The binder covers a patchwork of helix, loop and strand on the terminase small subunit from Oscillospiraceae, a surface where aromatic and aliphatic side chains lie among charged ones.

The target sequence, possibly one domain of the protein: MAGEQKRFARFFFYLRNLREAAMHTGARAEEAEDRGLELLHSAETEAELKKLEEADSDTLSYVKRGLNRIAFGAVNDAVKLVFDAENMTARDIMGMDLFNVSEIKISGKNVLEIKFFDRQKALEKLGELAPQLDGGGESKRLIESIYGRDGDSL

The starting design, a 63-residue minibinder: SPITVEEDEDGNPEFKLNGEELFKELLELRERLGPSVFKSPGAFFQSIQDQIAAFVVEALARR

This is the structural model for those sequences.
Amino acid sequence: MAGEQKRFARFFFYLRNLREAAMHTGARAEEAEDRGLELLHSAETEAELKKLEEADSDTLSYVKRGLNRIAFGAVNDAVKLVFDAENMTARDIMGMDLFNVSEIKISGKNVLEIKFFDRQKALEKLGELAPQLDGGGESKRLIESIYGRDGDSL
Amino acid sequence: SPITVEEDEDGNPEFKLNGEELFKELLELRERLGPSVFKSPGAFFQSIQDQIAAFVVEALARR
């Protein structure tokens, strides 16, 4: 079905997380990163990402993308970092999705403290911006996606 | 600055990153210098993520 690459591209565009984007297209968690890399390099995915990037070029669109990553992005990597940093290589850490971290403190004893952005506040801000962005259509779809939690309809 | 190094009460280094300030600074940089300062709109968000990860790697190495 031609929609798999488009679905992957849309989730990746907003989340910037290969594993999450691949799982939304049906990949199992243990295979998601490899499947995500395969999907990312397909011609259909590249074409859809280019289309999305071209449409999302003004400052307000950048704020919307940031808020979407806060509202919907995964925090799994940050949690793993808190518990397992000493067993990670630099390569492991550089591959992590840490966008949702609002503050990190690392002390001289390797005590690692992480705070996250307020997901509810980001959702509220997206709702306030909806009329300004598209006359309501895209924002209504986004809100329904959040509150409905309906990955099968994507 | 979004990245600071201070001393805690015991004199040990404390490395701190403020993600909101980082986002705001990069957004201001893009506004001032134009969208081409990043290779693509997606590169802007990747730069934020990369800088956070690089901060963690450097802070852990300097402990």

Binder strand 2 pairs with the target's backbone at Ile104 and Ile106. Helices 1 and 2 cover target Tyr62 and Phe99, and helix 2 continues to target Ile93 and Met94. All structures and outcomes here are in silico predictions, with binding judged by a model's scoring of the interface and never measured. Each round makes replacements in the best design so far and is compared with it.

Round 1 introduces E20R, P41L and F55M, and predicted affinity is much lower. The original residues touch target Phe117, Tyr62 and Ile104 respectively. The variant cannot be placed reliably, so no single replacement can be blamed.

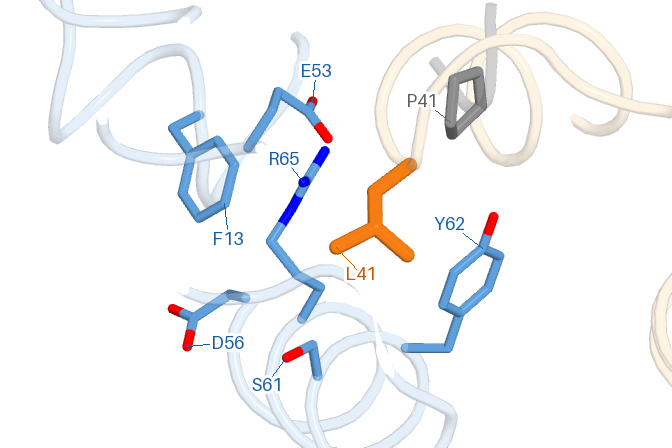
P41L near target Glu53, Tyr62 and Arg65, with the old side chain gray, the new one orange and target residues blue. Dashes in these pictures mark polar contacts in a single prediction; the description keeps to bonds found in a majority of the models.

In round 2, F15Y, G42D, I52S and F55W are predicted to diminish binding. Binder Asp42 forms salt bridges with target Arg16 and Arg65 but sits near the like charge of target Glu53. The small, polar serine hardly reaches target Leu98, which isoleucine covered. Either cost could outweigh the tryptophan's added contact with target Ile106.

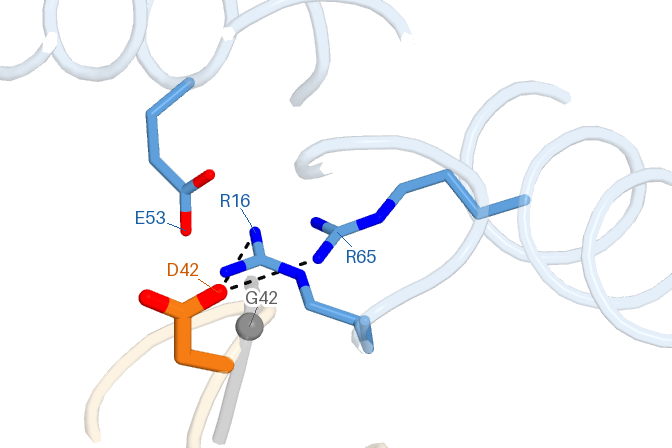
G42D among target Arg16, Glu53 and Arg65.

I48M, A53W and R63Q leave the score essentially level in round 3. The tryptophan hydrogen-bonds to the backbone of target Ile93 and Met96, and the methionine keeps contact with target Phe99, but the glutamine loses arginine's hydrogen bond to target Asn110. Gains and losses may cancel, and nothing is kept.

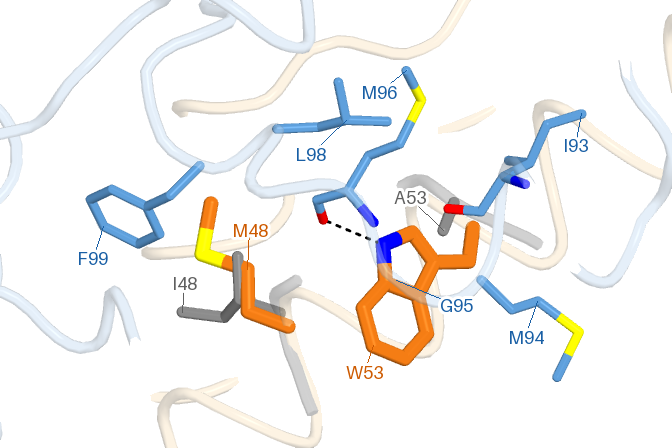
A53W and I48M beside target Ile93, Met94, Met96 and Phe99.

Round 4 combines F15Y, F45L, D50A and F55L, and badly underperforms in silico, with no dependable bound structure. Two rings give way to leucine, one from helix 2's contact with target Tyr62 and Phe99, the other from beside target Ile104. Their effects cannot be separated from the rest.

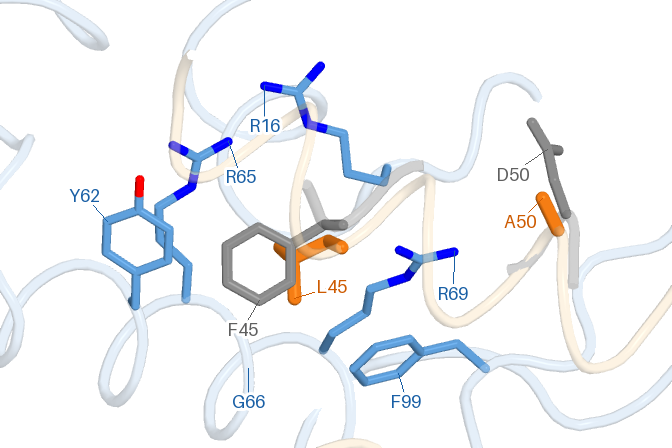
F45L and D50A with target Tyr62, Arg65, Arg69 and Phe99.

With E20D, V57F, A59W and L60M, round 5 is far inferior by the score. Binder Val57 rests against target Ala90, Ile93 and Met94, and binder Ala59 against target Ile106. Large rings might crowd these sites, but there is no trustworthy complex to check.

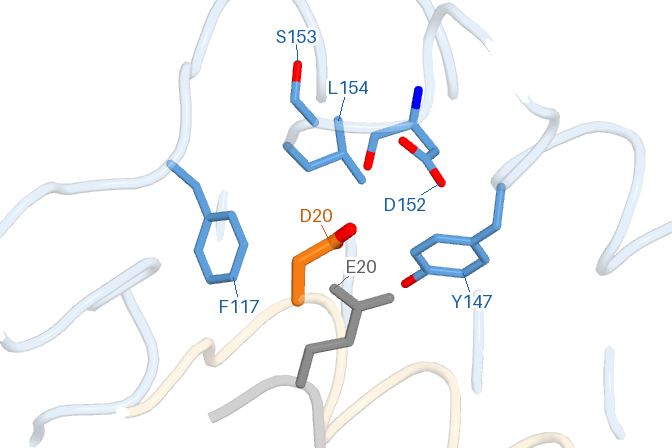
E20D near target Phe117 and Tyr147.

Predicted affinity is lower for G19M, E20I and F23I in round 6. The methionine adds contacts with target Phe99 and Phe117 while preserving the backbone bond to target Ser102. Binder Ile23, however, loses the ring's hold on target Gly66 and Phe99, a plausible source of the decline.

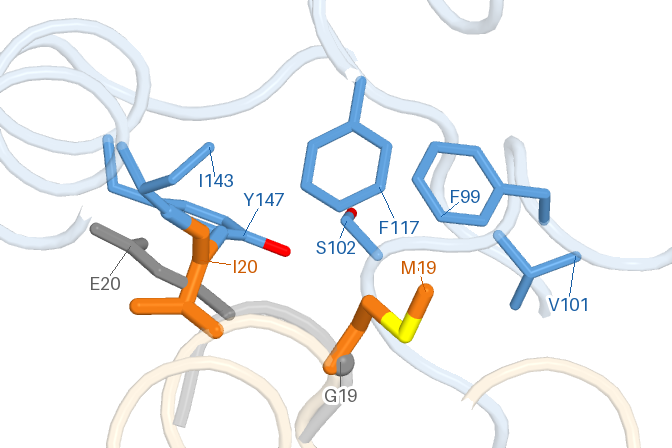
G19M and E20I near target Phe99, Ser102 and Phe117, with the old binder laid onto the new pose.

Round 7 brings P41L, I48M, Q49H and I52M, which are predicted to diminish binding sharply. All lie in helix 2, where the originals meet target Tyr62, Phe99, Arg69 and Leu98. P41L recurs from round 1, which makes it suspect, but without a credible pose the cause stays open.

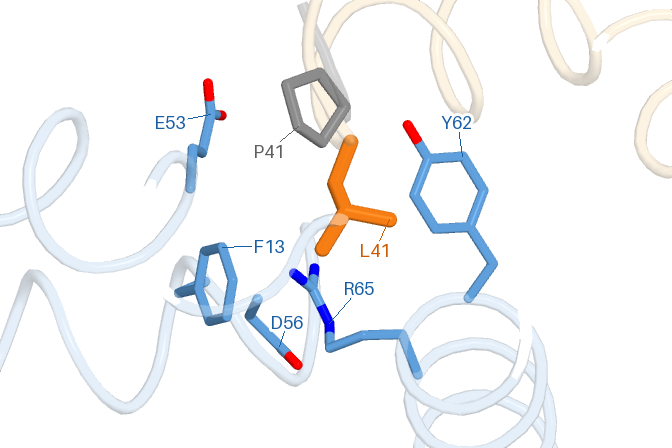
P41L with target Glu53, Tyr62 and Arg65.

F55L alone, in round 8, makes predicted affinity much lower and leaves the binding mode unresolved. Binder Phe55 lies against target Ile104, beside the paired strands. Leucine is also hydrophobic, so the ring's size and flat shape probably matter. This replacement could by itself account for round 4.

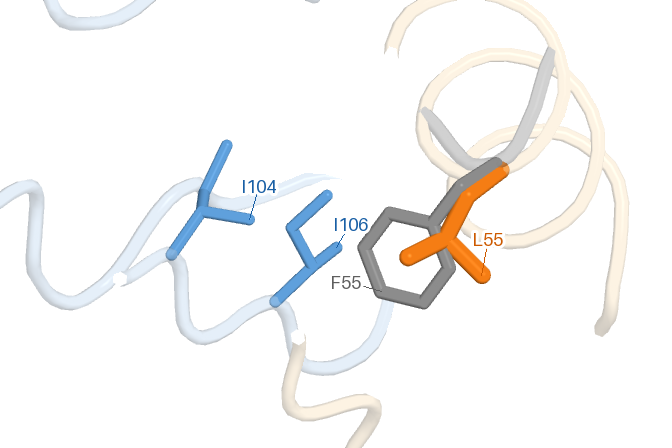
F55L beside target Ile104 and Ile106.

In round 9, E20Y, P41H, Q49N and I52L perform on a par with the best design so far. The histidine hydrogen-bonds to target Ser61 and Arg65, and the asparagine trades target Arg69 for the backbone of a target loop. Meanwhile binder Leu60 loses target Ile106. The new bonds bring no net predicted gain in this combination.

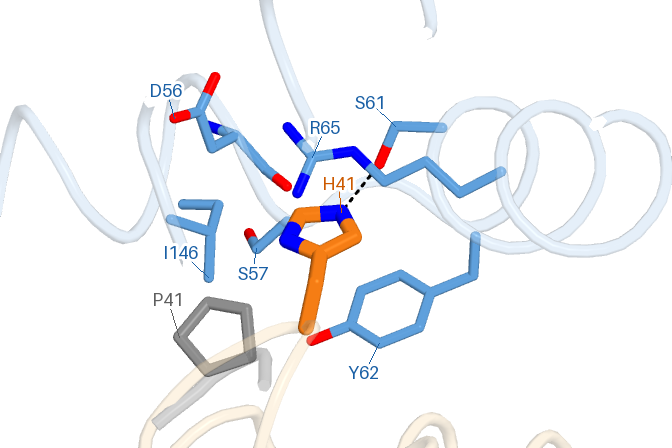
P41H near target Ser61, Tyr62 and Arg65, with the old binder laid onto the new pose.

N12D, F15Q and I48H make little difference to predicted affinity in round 10. Binder Gln15 gives up side-chain packing against target Ile106 but retains the backbone hydrogen bond, suggesting that strand pairing matters more here than the ring. The histidine still touches target Phe99, and the aspartate only grazes the target.

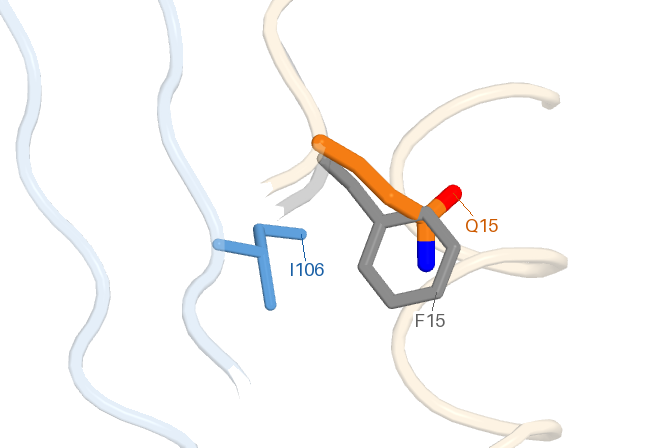
F15Q beside target Ile106.

Round 11, with F15P, L17F, A54E and V57A, underperforms in silico. The modelled strand pairing survives, and the glutamate reaches target Met94. Binder Ala57, though, keeps only target Ala90, releasing Ile93 and Met94. Thinner hydrophobic cover may contribute, as may proline's rigidity within a strand.

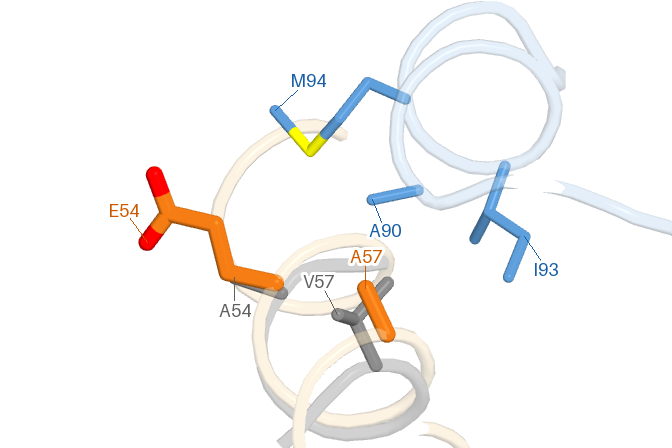
V57A and A54E near target Ala90, Ile93 and Met94, with the old binder laid onto the new pose.

E14L, F15L, L17F and F23Y are far inferior by the score in round 12, and no convincing complex emerges. Three of them alter the pairing strand. The other adds a hydroxyl to the ring facing target Gly66 and Phe99, where it might lack a partner, though that remains conjecture.

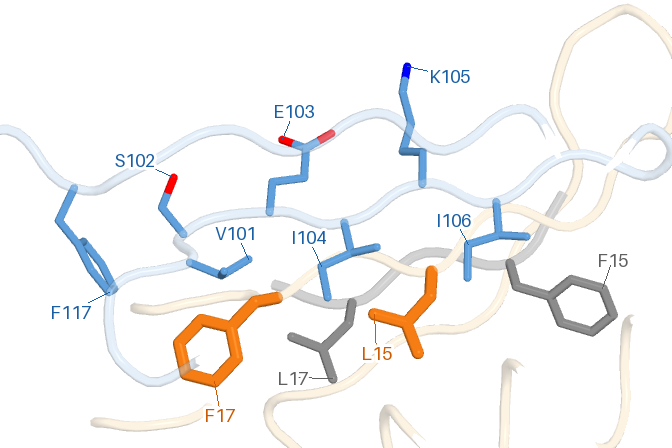
L17F and F15L along target Ile104, Lys105 and Ile106, with the variant laid onto the earlier design's pose.

Round 13 makes only F23K, and predicted affinity is far lower, with no reliable placement of the binder. A flexible, charged chain is presumably a poor substitute for a ring against target Phe99. The setbacks in rounds containing isoleucine or tyrosine here also fit a preference for phenylalanine.

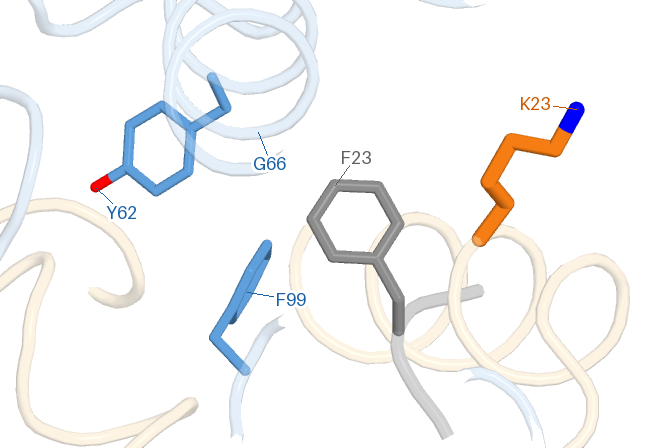
F23K near target Tyr62, Gly66 and Phe99, with the variant laid onto the earlier design's pose.

Q49N, alone in round 14, is predicted to boost binding. Glutamine hydrogen-bonds to target Arg69, whereas the shorter asparagine bonds to the backbone of target Met96, Leu98 and Phe99. Its amide appears well spaced for this loop, a benefit perhaps offset by the accompanying replacements in round 9. Q49N is carried forward.

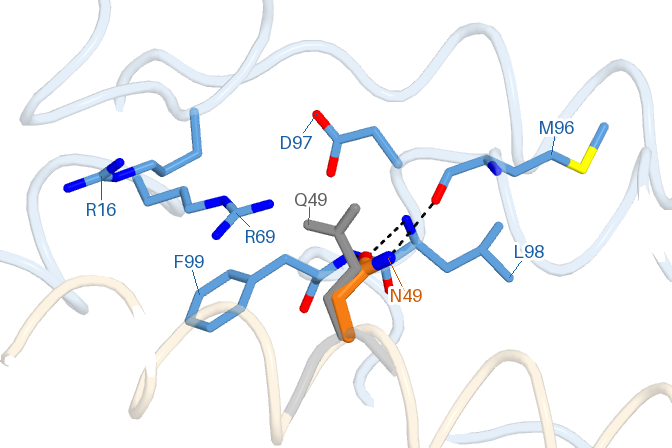
Q49N with target Arg69, Met96, Leu98 and Phe99.

In round 15, E20R leaves predicted affinity about the same. Both side chains lie against target Phe117, probably through their aliphatic stems, so the charge seems to matter little. It is not adopted, but looks an unlikely sole cause of round 1's result.

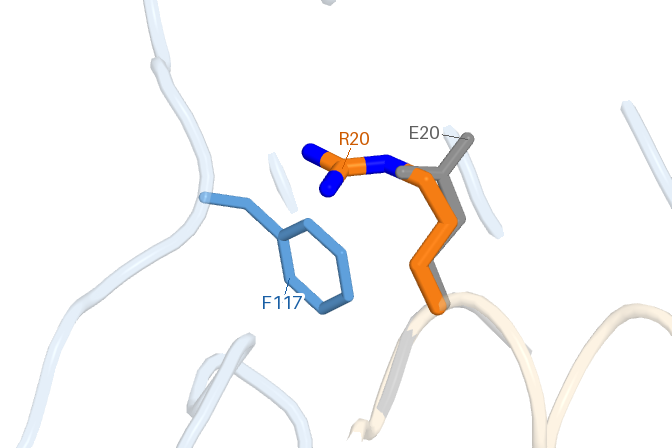
E20R beside target Phe117.

G19A, E20R, L27F and F45V together outperform the best design so far in silico in round 16. The alanine's methyl group adds contact with target Ser102 and Phe117, and the new ring takes over leucine's place at target Thr59 and Tyr62. The valine leaves target Tyr62 and Gly66, keeps Arg65 and Phe99, and gains Arg69. Closer packing along helix 1 may help, but the credit cannot be divided. All four are kept.

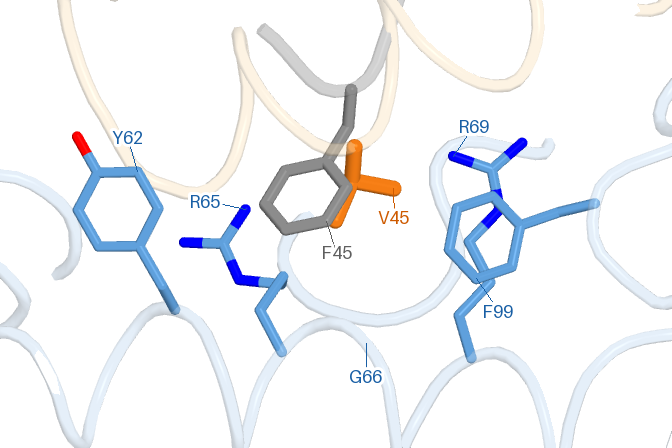
F45V with target Tyr62, Arg65, Arg69 and Phe99.

Round 17 applies R30F, G42K and V57L, and predicted affinity is much lower. The phenylalanine drops arginine's hydrogen bond to target Thr59, and binder Ala19 loses target Phe117. Yet the lysine gains a salt bridge with target Glu53, and the leucine keeps valine's partners. The contacts do not explain so large a fall.

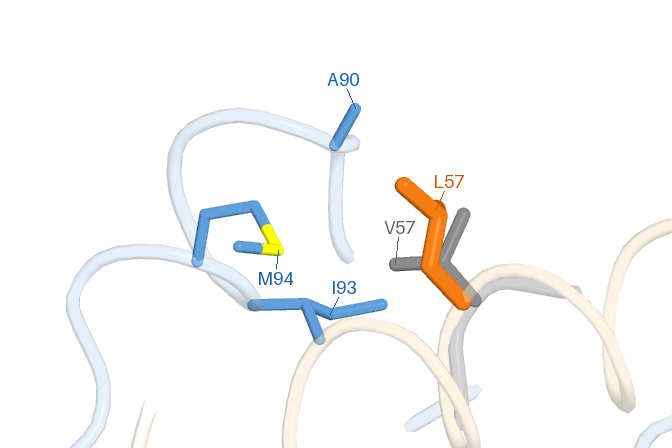
V57L against target Ala90, Ile93 and Met94.

F15R, R20L, E21L and F44I are predicted to diminish binding greatly in round 18. Binder Ile44 loses the ring's contact with target Tyr62, and binder Arg30 also lets go of that tyrosine. Positions 15 and 20 keep their partners, and position 21 still has none. Disturbed packing around the tyrosine may be responsible.

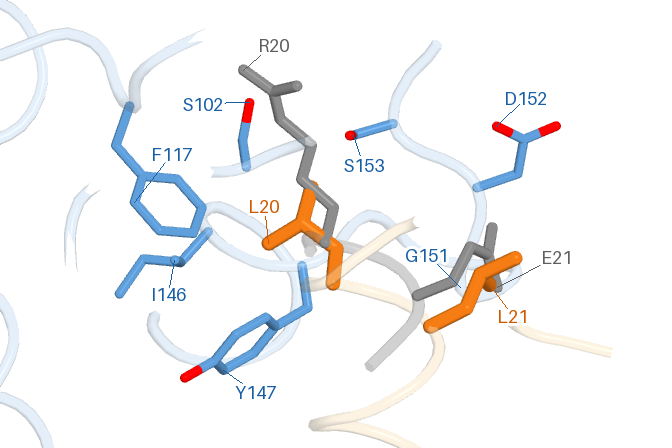
R20L and E21L near target Ser102, Phe117 and Tyr147.

With R30I, F44A and V45L, round 19 is superior by the score. The isoleucine lies against target Thr59 and Tyr62, the alanine still touches Tyr62, and the leucine regains target Gly66. Binder Pro35 and Phe38 now meet that tyrosine too, perhaps because smaller neighbours let their loop approach. Neither the ring at 44 nor the arginine at 30 is therefore indispensable. The three are kept as a set.

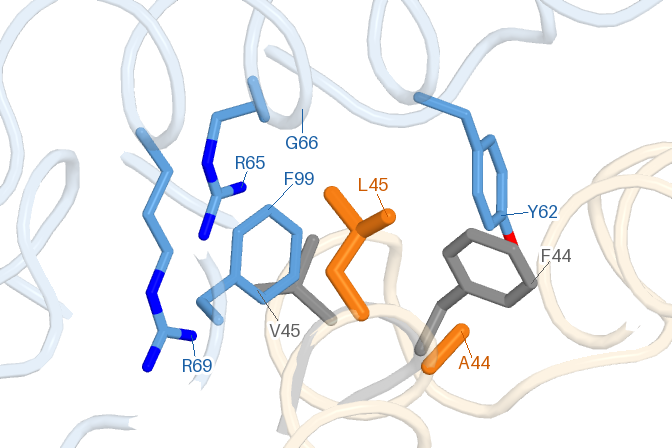
V45L and F44A with target Tyr62, Arg65, Gly66 and Phe99.

That variant is the overall best, with a confidently modelled interface and far higher predicted affinity than the start. It carries G19A, E20R, L27F, R30I, F44A, F45L and Q49N.

Its sequence is: SPITVEEDEDGNPEFKLNARELFKELFELIERLGPSVFKSPGAALQSINDQIAAFVVEALARR

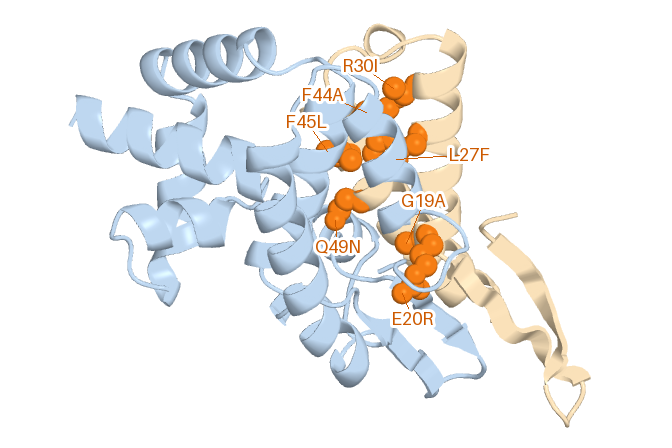
The final complex, with the target pale blue, the binder pale orange and side chains that differ from the start as orange spheres.

For this target, the predictions favor backbone pairing through binder positions 15, 17 and 19, with hydrophobic packing alongside. The clearest side-chain preferences are phenylalanine at 23 against target Phe99, phenylalanine at 55 against target Ile104, and asparagine at 49 for the target's loop backbone. With support only from combinations, they favor enclosing target Tyr62 with binder Phe27, Ile30 and Ala44, placing leucine at 45 and alanine at 19, and retaining valine at 57 against target Ile93 and Met94. Position 20 accepts either charge. The predictions argue against lysine at 23 and leucine at 55 and, less firmly, against leucine at 41 or a charged residue at 42, where salt bridges appear only in lower-scoring designs.